Side-chain chemistry of a minibinder against Immunity protein 51

The site posed a mixed chemical problem: a binder had to cover nonpolar side chains on a set of strands while also accommodating the acidic, basic and polar groups around them, many of them on loops. The target was Immunity protein 51 of a polymorphic toxin system from Actinomycetes, possibly one domain of it.

Target sequence: MTDPSYKVGGVTDRSTYAPFVFFEYDHRPGTYCLMLSDDCMADTAPVFKECDREGDGGGWNGVARSSLESRSPDLAPLITLESEPNMFVALSEDPFALQTLARYLQEAFQTPPILRALINTASPAWFA

The starting minibinder had 85 residues and faced the target mainly with helices 3 and 4.

Starting sequence: SPEELAKAKENFAELLKAKDEAEAREIYERLTAEELASTFEVIKADFDRLADREGNVTKASSKDIRMLGERLVLLAAVRAEKAAQ

The predicted pose of the binder on its target:
């Protein structure tokens, strides 16, 4: 198994999971964050709209929960979603869990059929 | 409004002087919901500029990105706490 070296803590990773940014907190080491700014959400907003959802931070909360529940449900309890409408935010003290989510979300971001499927199979409650 | 923007920039400048999460939280807790919203936007604009969609970044800007990201998450938490009152 070749886990990429970019998963090392203490480093800001903006390339491996682009457009998502993965980083460790400076003032609270051991806490990791995965972020997507609304500057990047415009690219996927049409897919969300096709599914009658907003492609905002809440929309990506729903996609994140959907991807975890379908592919790695054991990781879902390790991740806290704290998004705002203009920014998706996922937090975890387990960098592996968060990096796994990052790969899932990057795939969905890049691949409209995958994103659409995740939106359509998600519980409506997850889009809060 | 220009007044909201000017105040938000003042708040951001004060926030940059905060040494840790506790000092940043004290700044945020003194702000109104409206001031928090406008300050969030100013910080986010700087974060987005440094995070650049194309992924081009220097090592020096990586530390700034982490600091701004932490500040945004904390601000959102304080906004949620105030809204729950």
């Amino acid at each position: 198994m070749t886990d990429p070296s970019y998963k090392v803590g203490g480093v800001t990773d903006r390339s491996t999971y682009a457009p998502f940014v993965f980083f460790e907190y400076d003032h609270r080491p051991g806490t990791y964050c995965l972020m997507l700014s609304d500057d990047c959400m415009a690219d996927t907003a049409p897919v969300f709209k096709e599914c009658d959802r907003e492609g905002d931070g809440g929309g990506w909360n729903g996609v994140a929960r959907s991807s975890l529940e379908s592919r790695s449900p054991d990781l879902a309890p390790l991740i806290t979603l704290e998004s705002e409408p203009n920014m998706f935010v996922a937090l975890s003290e387990d960098p592996f869990a968060l990096q796994t989510l990052a790969r899932y979300l990057q795939e969905a971001f890049q691949t409209p059929p995958i994103l659409r499927a995740l939106i359509n199979t998600a519980s409506p409650a997850w889009f809060a | 409004s220009p007044e909201e923007l000017a105040k938000a920039k003042e708040n951001f400048a004060e926030l940059l002087k905060a040494k840790d999460e506790a000092e940043a939280r004290e700044i945020y807790e003194r702000l109104t919901a409206e001031e928090l919203a406008s300050t969030f936007e100013v910080i986010k604009a700087d974060f987005d500029r440094l995070a650049d969609r194309e992924g081009n970044v220097t090592k020096a800007s990586s530390k700034d990105i982490r600091m701004l990201g932490e500040r945004l998450v904390l601000l959102a938490a304080v906004r949620a706490e105030k809204a729950a009152q």

All structures and binding effects here came from computation, and none was measured. Each variant was compared with the baseline, meaning the best design up to that point, and every mutation was in the binder.

1. R to N at position 79, on helix 4, was predicted to impair binding. The arginine had formed a salt bridge with target E84, which a short, neutral asparagine cannot supply. That loss was a plausible cause, although the variant could not be placed reliably on the target.

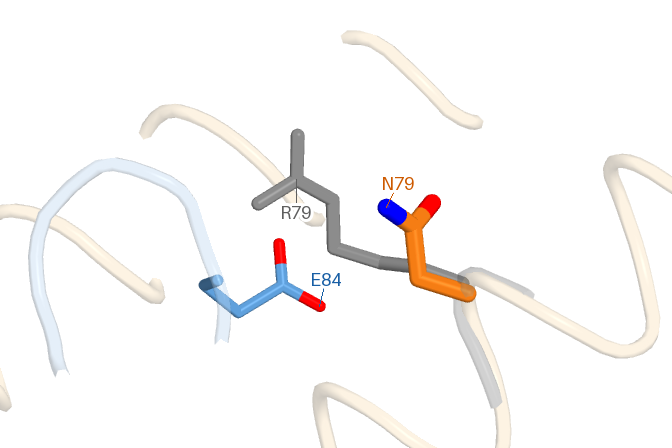
R to N at position 79, overlaid on the earlier design's pose beside target E84, with the old side chain gray, the new one orange and target residues blue. These views use one predicted model apiece and draw its polar contacts as dashes; the description keeps to bonds found in a majority of the models.

2. M to E at position 67, on helix 4, gave a predicted gain and became the baseline. Methionine had only grazed target D26, and glutamate put a like charge near it. Binder F40 and N56 also lost contacts with target N86 and R14, respectively, so the contacts did not explain the gain.

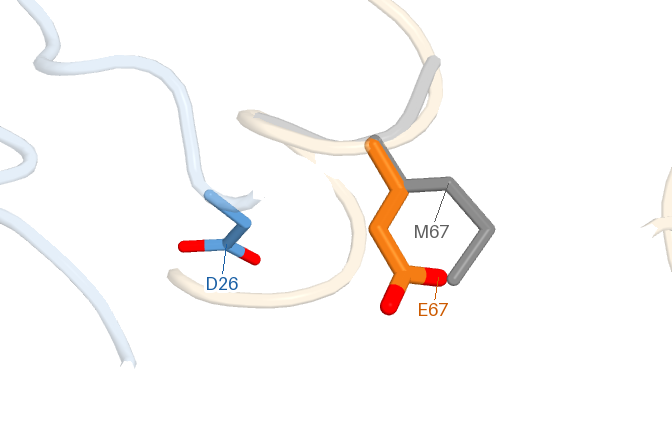
M to E at position 67, with target D26.

3. E to D at position 41 and D to H at position 48, both on helix 3, made a variant that was inferior by the score. E41 had hydrogen-bonded to target N86, and D48 to target S37. A shorter acid and a bulkier ring may have disturbed those bonds, but the binding mode was uncertain and neither mutation was tested alone.

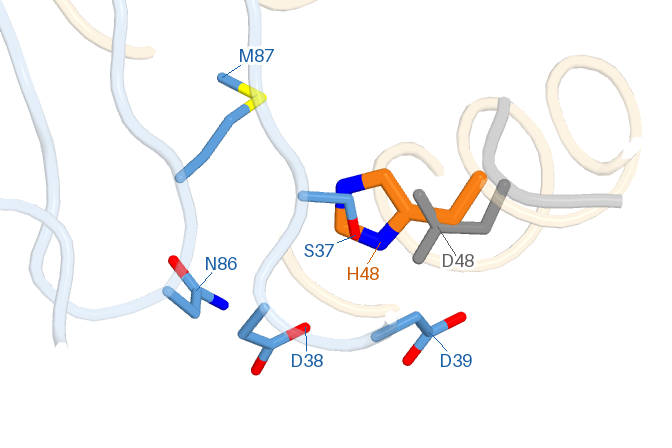
D to H at position 48, overlaid on the earlier pose, with target S37, D38 and D39.

4. D to T at position 48, paired with R to I at position 66, brought a large predicted loss. On helix 4, R66 had made a salt bridge with target D26, hydrogen-bonded to T12 and the G10 backbone, and lain against F23. Isoleucine can make none of those polar interactions, though the threonine may have contributed too. No dependable model of the complex emerged.

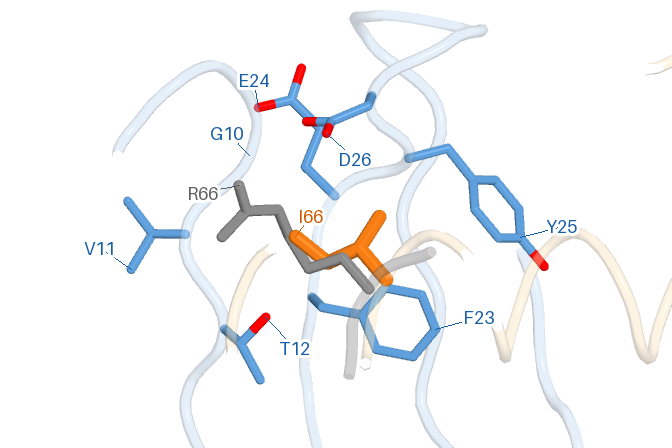
R to I at position 66, with target G10, T12, F23 and D26.

5. L to Q at position 72, on helix 4, was predicted to destabilize the complex greatly. Leucine had rested against target M87. The variant's placement was unresolved, but a polar amide was probably costly in these nonpolar surroundings.

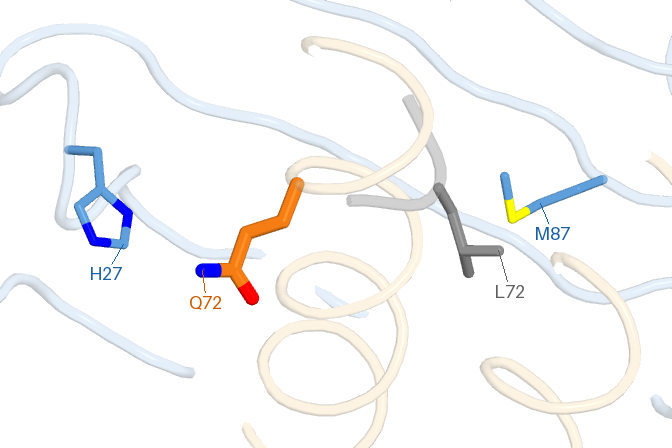
L to Q at position 72, overlaid on the earlier pose, with target H27 and M87.

6. L to R at position 72 was far inferior by the score. It too left the binding geometry uncertain. Since both a neutral polar group and a charged one fared badly, the spot beside target M87 appeared to need a hydrophobic side chain.

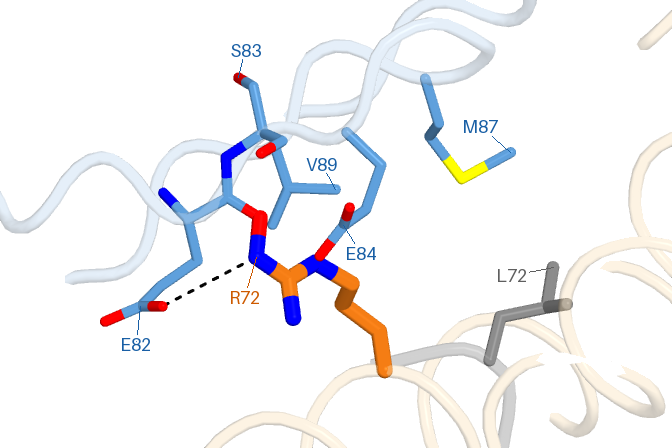
L to R at position 72, with target E84, M87 and V89.

7. S to D at position 62, on helix 4, was predicted to improve binding and was carried forward. The residue stayed against target T12, giving up a backbone hydrogen bond to it while gaining a salt bridge with target R14. Pairing with that loop arginine likely outweighed the lost bond.

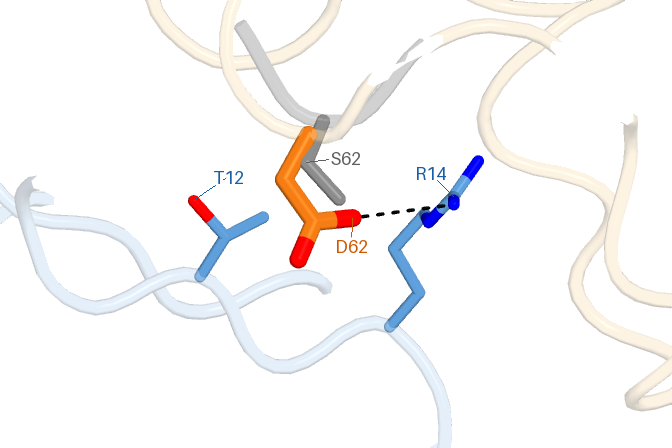
S to D at position 62, with target T12 and R14.

8. A predicted loss followed E to W at position 21, on helix 2. Glutamate had formed a salt bridge with target R28, whereas tryptophan leaned on target H27. The cost may have come from the missing ion pair, the bulky ring or both.

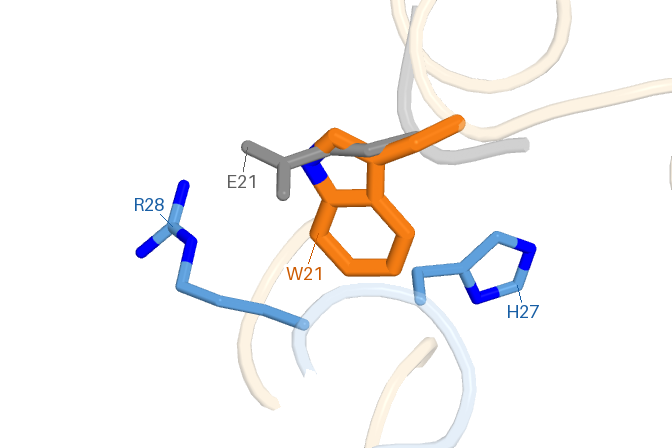
E to W at position 21, with target H27 and R28.

9. A to V at position 51, on helix 3, was predicted to stabilize the complex and joined the baseline. Alanine had scarcely reached target R14 and V21. Valine packed against V21, apparently covering that strand residue better, even though binder F47 lost its own contact with it.

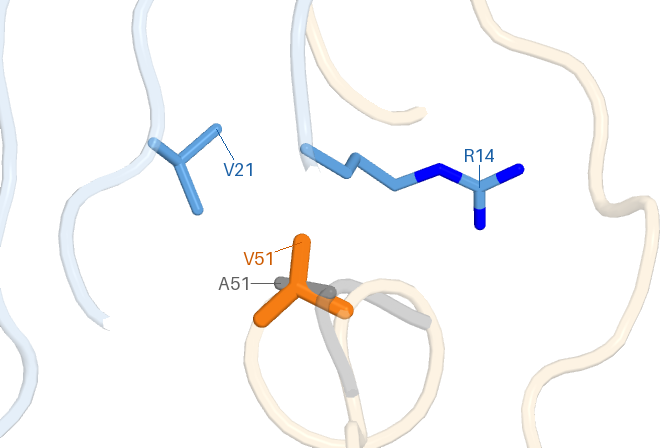
A to V at position 51, with target R14 and V21.

10. E to K at position 70, on helix 4, was predicted to impair binding severely. Glutamate had nestled against target Y25 and H27 and hydrogen-bonded to the backbone of D26 and H27. Lysine cannot accept hydrogen bonds from backbone amides, which may be why no convincing bound arrangement was found.

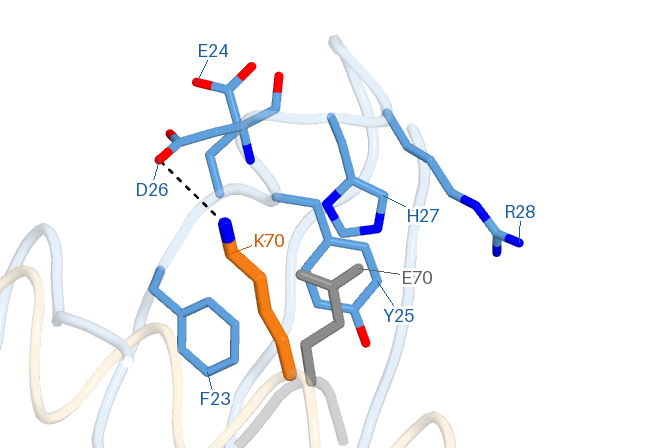
E to K at position 70, with target Y25, D26 and H27.

11. K to Y at position 19, in a loop, and A to P at position 76, on helix 4, produced a large predicted loss. Y19 made a backbone hydrogen bond to target H27, which lysine had only brushed, and proline kept alanine's contact with target E84. At target N86, binder E41 lost its hydrogen bond while F40 gained a contact. Proline may have strained the helix, but its effect was not isolated.

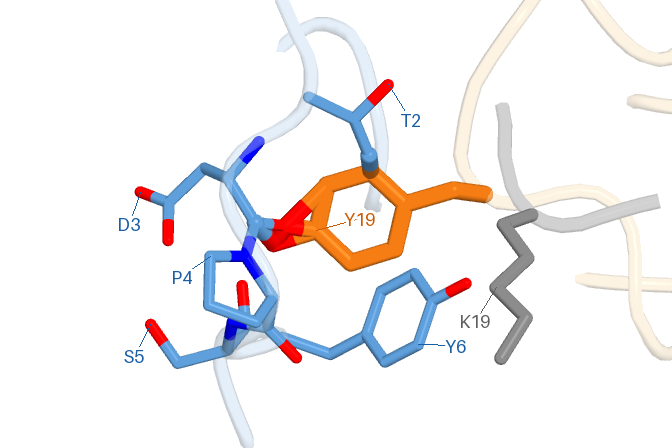
K to Y at position 19, with target residues T2 through Y6.

12. D to N at position 62 was inferior by the score. Asparagine still touched target T12, but the salt bridge to target R14 became a hydrogen bond. Because the two side chains are nearly the same shape, the comparison suggested that the negative charge itself mattered.

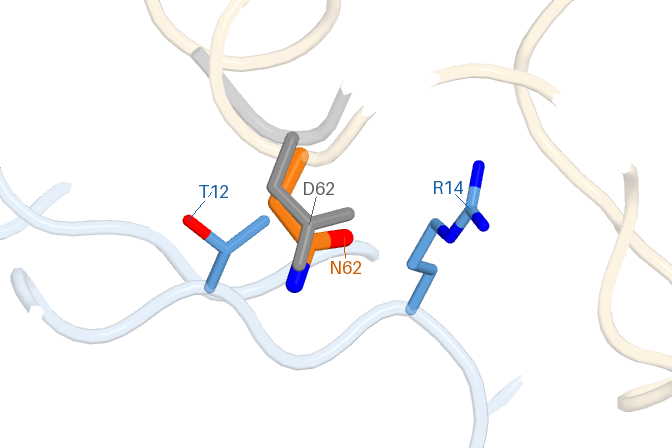
D to N at position 62, with target T12 and R14.

13. K to H at position 44 and E to Y at position 67 were together predicted to destabilize the complex strongly. On helix 3, K44 had made a salt bridge with target D38, a hydrogen bond to S37 and a contact with N86, while binder E67 had merely skimmed target H27. The lysine thus seemed to have more to lose, but the mutations were not separated and their new contacts were uncertain.

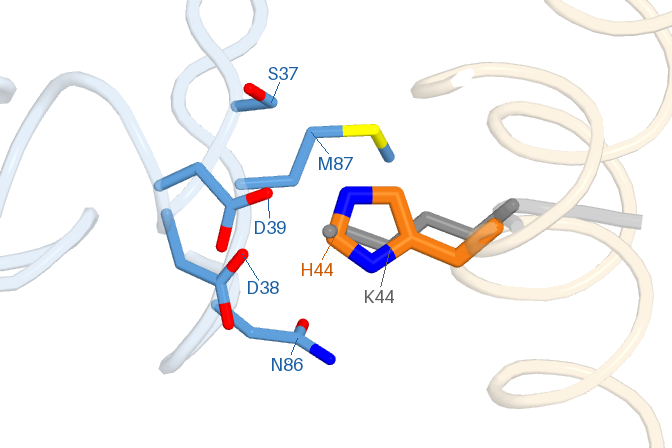
K to H at position 44, with target S37, D38 and N86.

14. A to M at position 76 and A to R at position 80, both on helix 4, yielded a predicted gain and were kept. A76 had touched only target E84, whereas methionine also reached S83 and V89. Position 80, previously without a lasting contact, now formed salt bridges with target E82 and E84 and a hydrogen bond to the E82 backbone. Either mutation could have offset the contact lost between binder L72 and target M87.

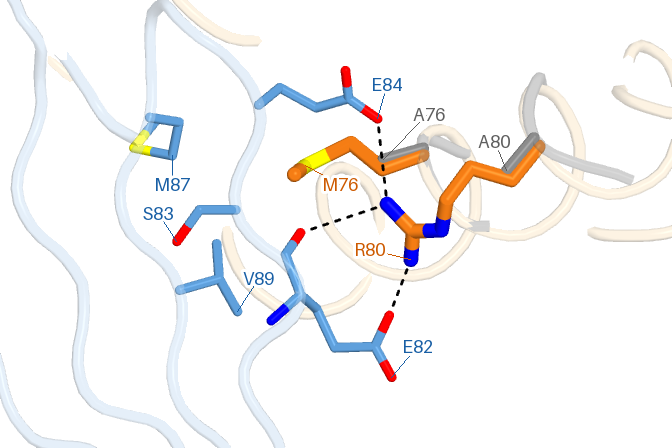
A to M at position 76 and A to R at position 80, with target E82, S83, E84 and V89.

15. G to F at position 69 plus E to F at position 70, neighbors on helix 4, proved far inferior by the score. Glycine had hardly touched the target, and F69 reached its F23, C33 and M35. F70 stayed against target Y25 and H27 but lost glutamate's hydrogen bonds, while binder D48, V51 and L72 each lost packing. Missing hydrogen bonds would fit variant 10 as well, though crowding by F69 was also possible.

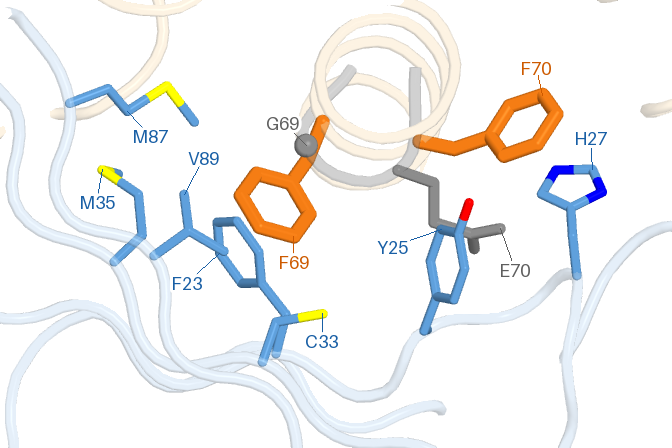
G to F at position 69 and E to F at position 70, with target F23, Y25, H27, C33 and M35.

16. E to P at position 21, D to N at position 48 and K to E at position 59 were jointly superior by the score, and all entered the baseline. P21 exchanged the salt bridge with target R28 for contact with H27. N48 hydrogen-bonded to target S37 and D39 and removed a negative charge beside D38 and D39. Position 59, on helix 4, made no persistent contact before or after. Relief of repulsion was a reasonable explanation, but no single mutation could be credited.

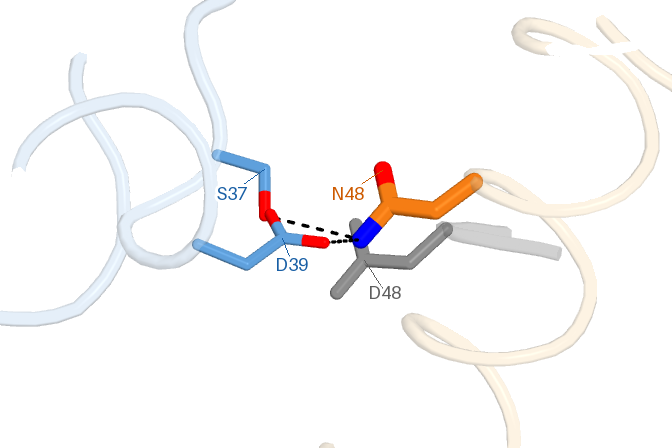
D to N at position 48, with target S37 and D39.

17. K to N at position 19, F to S at position 47 and V to D at position 51 led to a large predicted loss. Position 19 remained at the fringe of target H27. On helix 3, F47 had covered target V21 and M35, and V51 had also met V21, but neither replacement held a contact. Hydrogen bonds from binder N48, L50 and E70 disappeared too. Stripping the nonpolar patch was the likeliest cause.

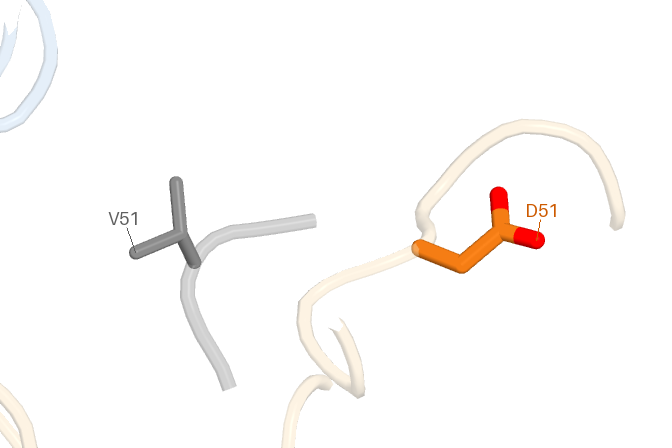
V to D at position 51, with the old binder overlaid on the new pose and no target residue near enough to draw.

The best design overall was variant 16, which was far superior to the start by the score and had a confidently predicted interface. It differed from the start by P21, N48, V51, E59, D62, E67, M76 and R80.

Final sequence: SPEELAKAKENFAELLKAKDPAEAREIYERLTAEELASTFEVIKADFNRLVDREGNVTEASDKDIRELGERLVLLMAVRREKAAQ

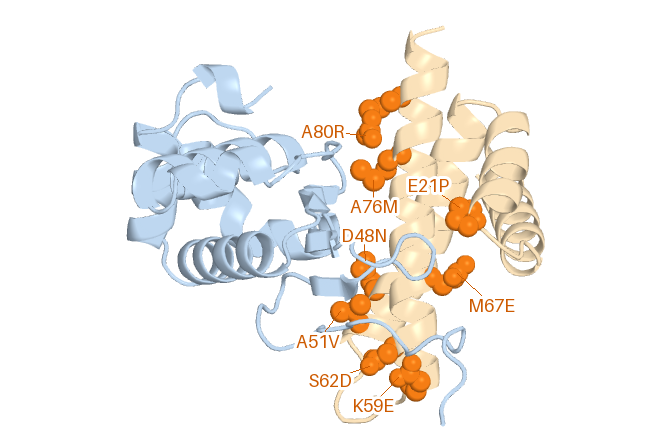
The whole final complex, with the target pale blue, the binder pale orange and side chains that differ from the start as orange spheres.

For this target, the predictions favored hydrophobic side chains over the strands: binder F47 and V51 at the V21 and M35 patch, and binder F40, L72, V73 and M76 at the M87 and V89 patch. Around them they favored basic residues facing target acids, with K44 at D38, R66 at D26, and arginine at positions 79 and 80 toward the E82 to E84 loop. Glutamate was preferred at position 70, where it bonded to the target backbone. Aspartate was preferred at 62 near target R14, although that salt bridge was absent from the final model. A neutral amide at 48 appeared to suit target S37 and D39, but like several of these preferences, this rested on combined mutations.

The predictions disfavored polar residues at 72, lysine at 70, asparagine at 79 and tryptophan at 21. With less certainty about individual causes, they also argued against polar residues at 47 and 51, removing the charges at 44 and 66, proline at 76, and paired aromatic rings at 69 and 70.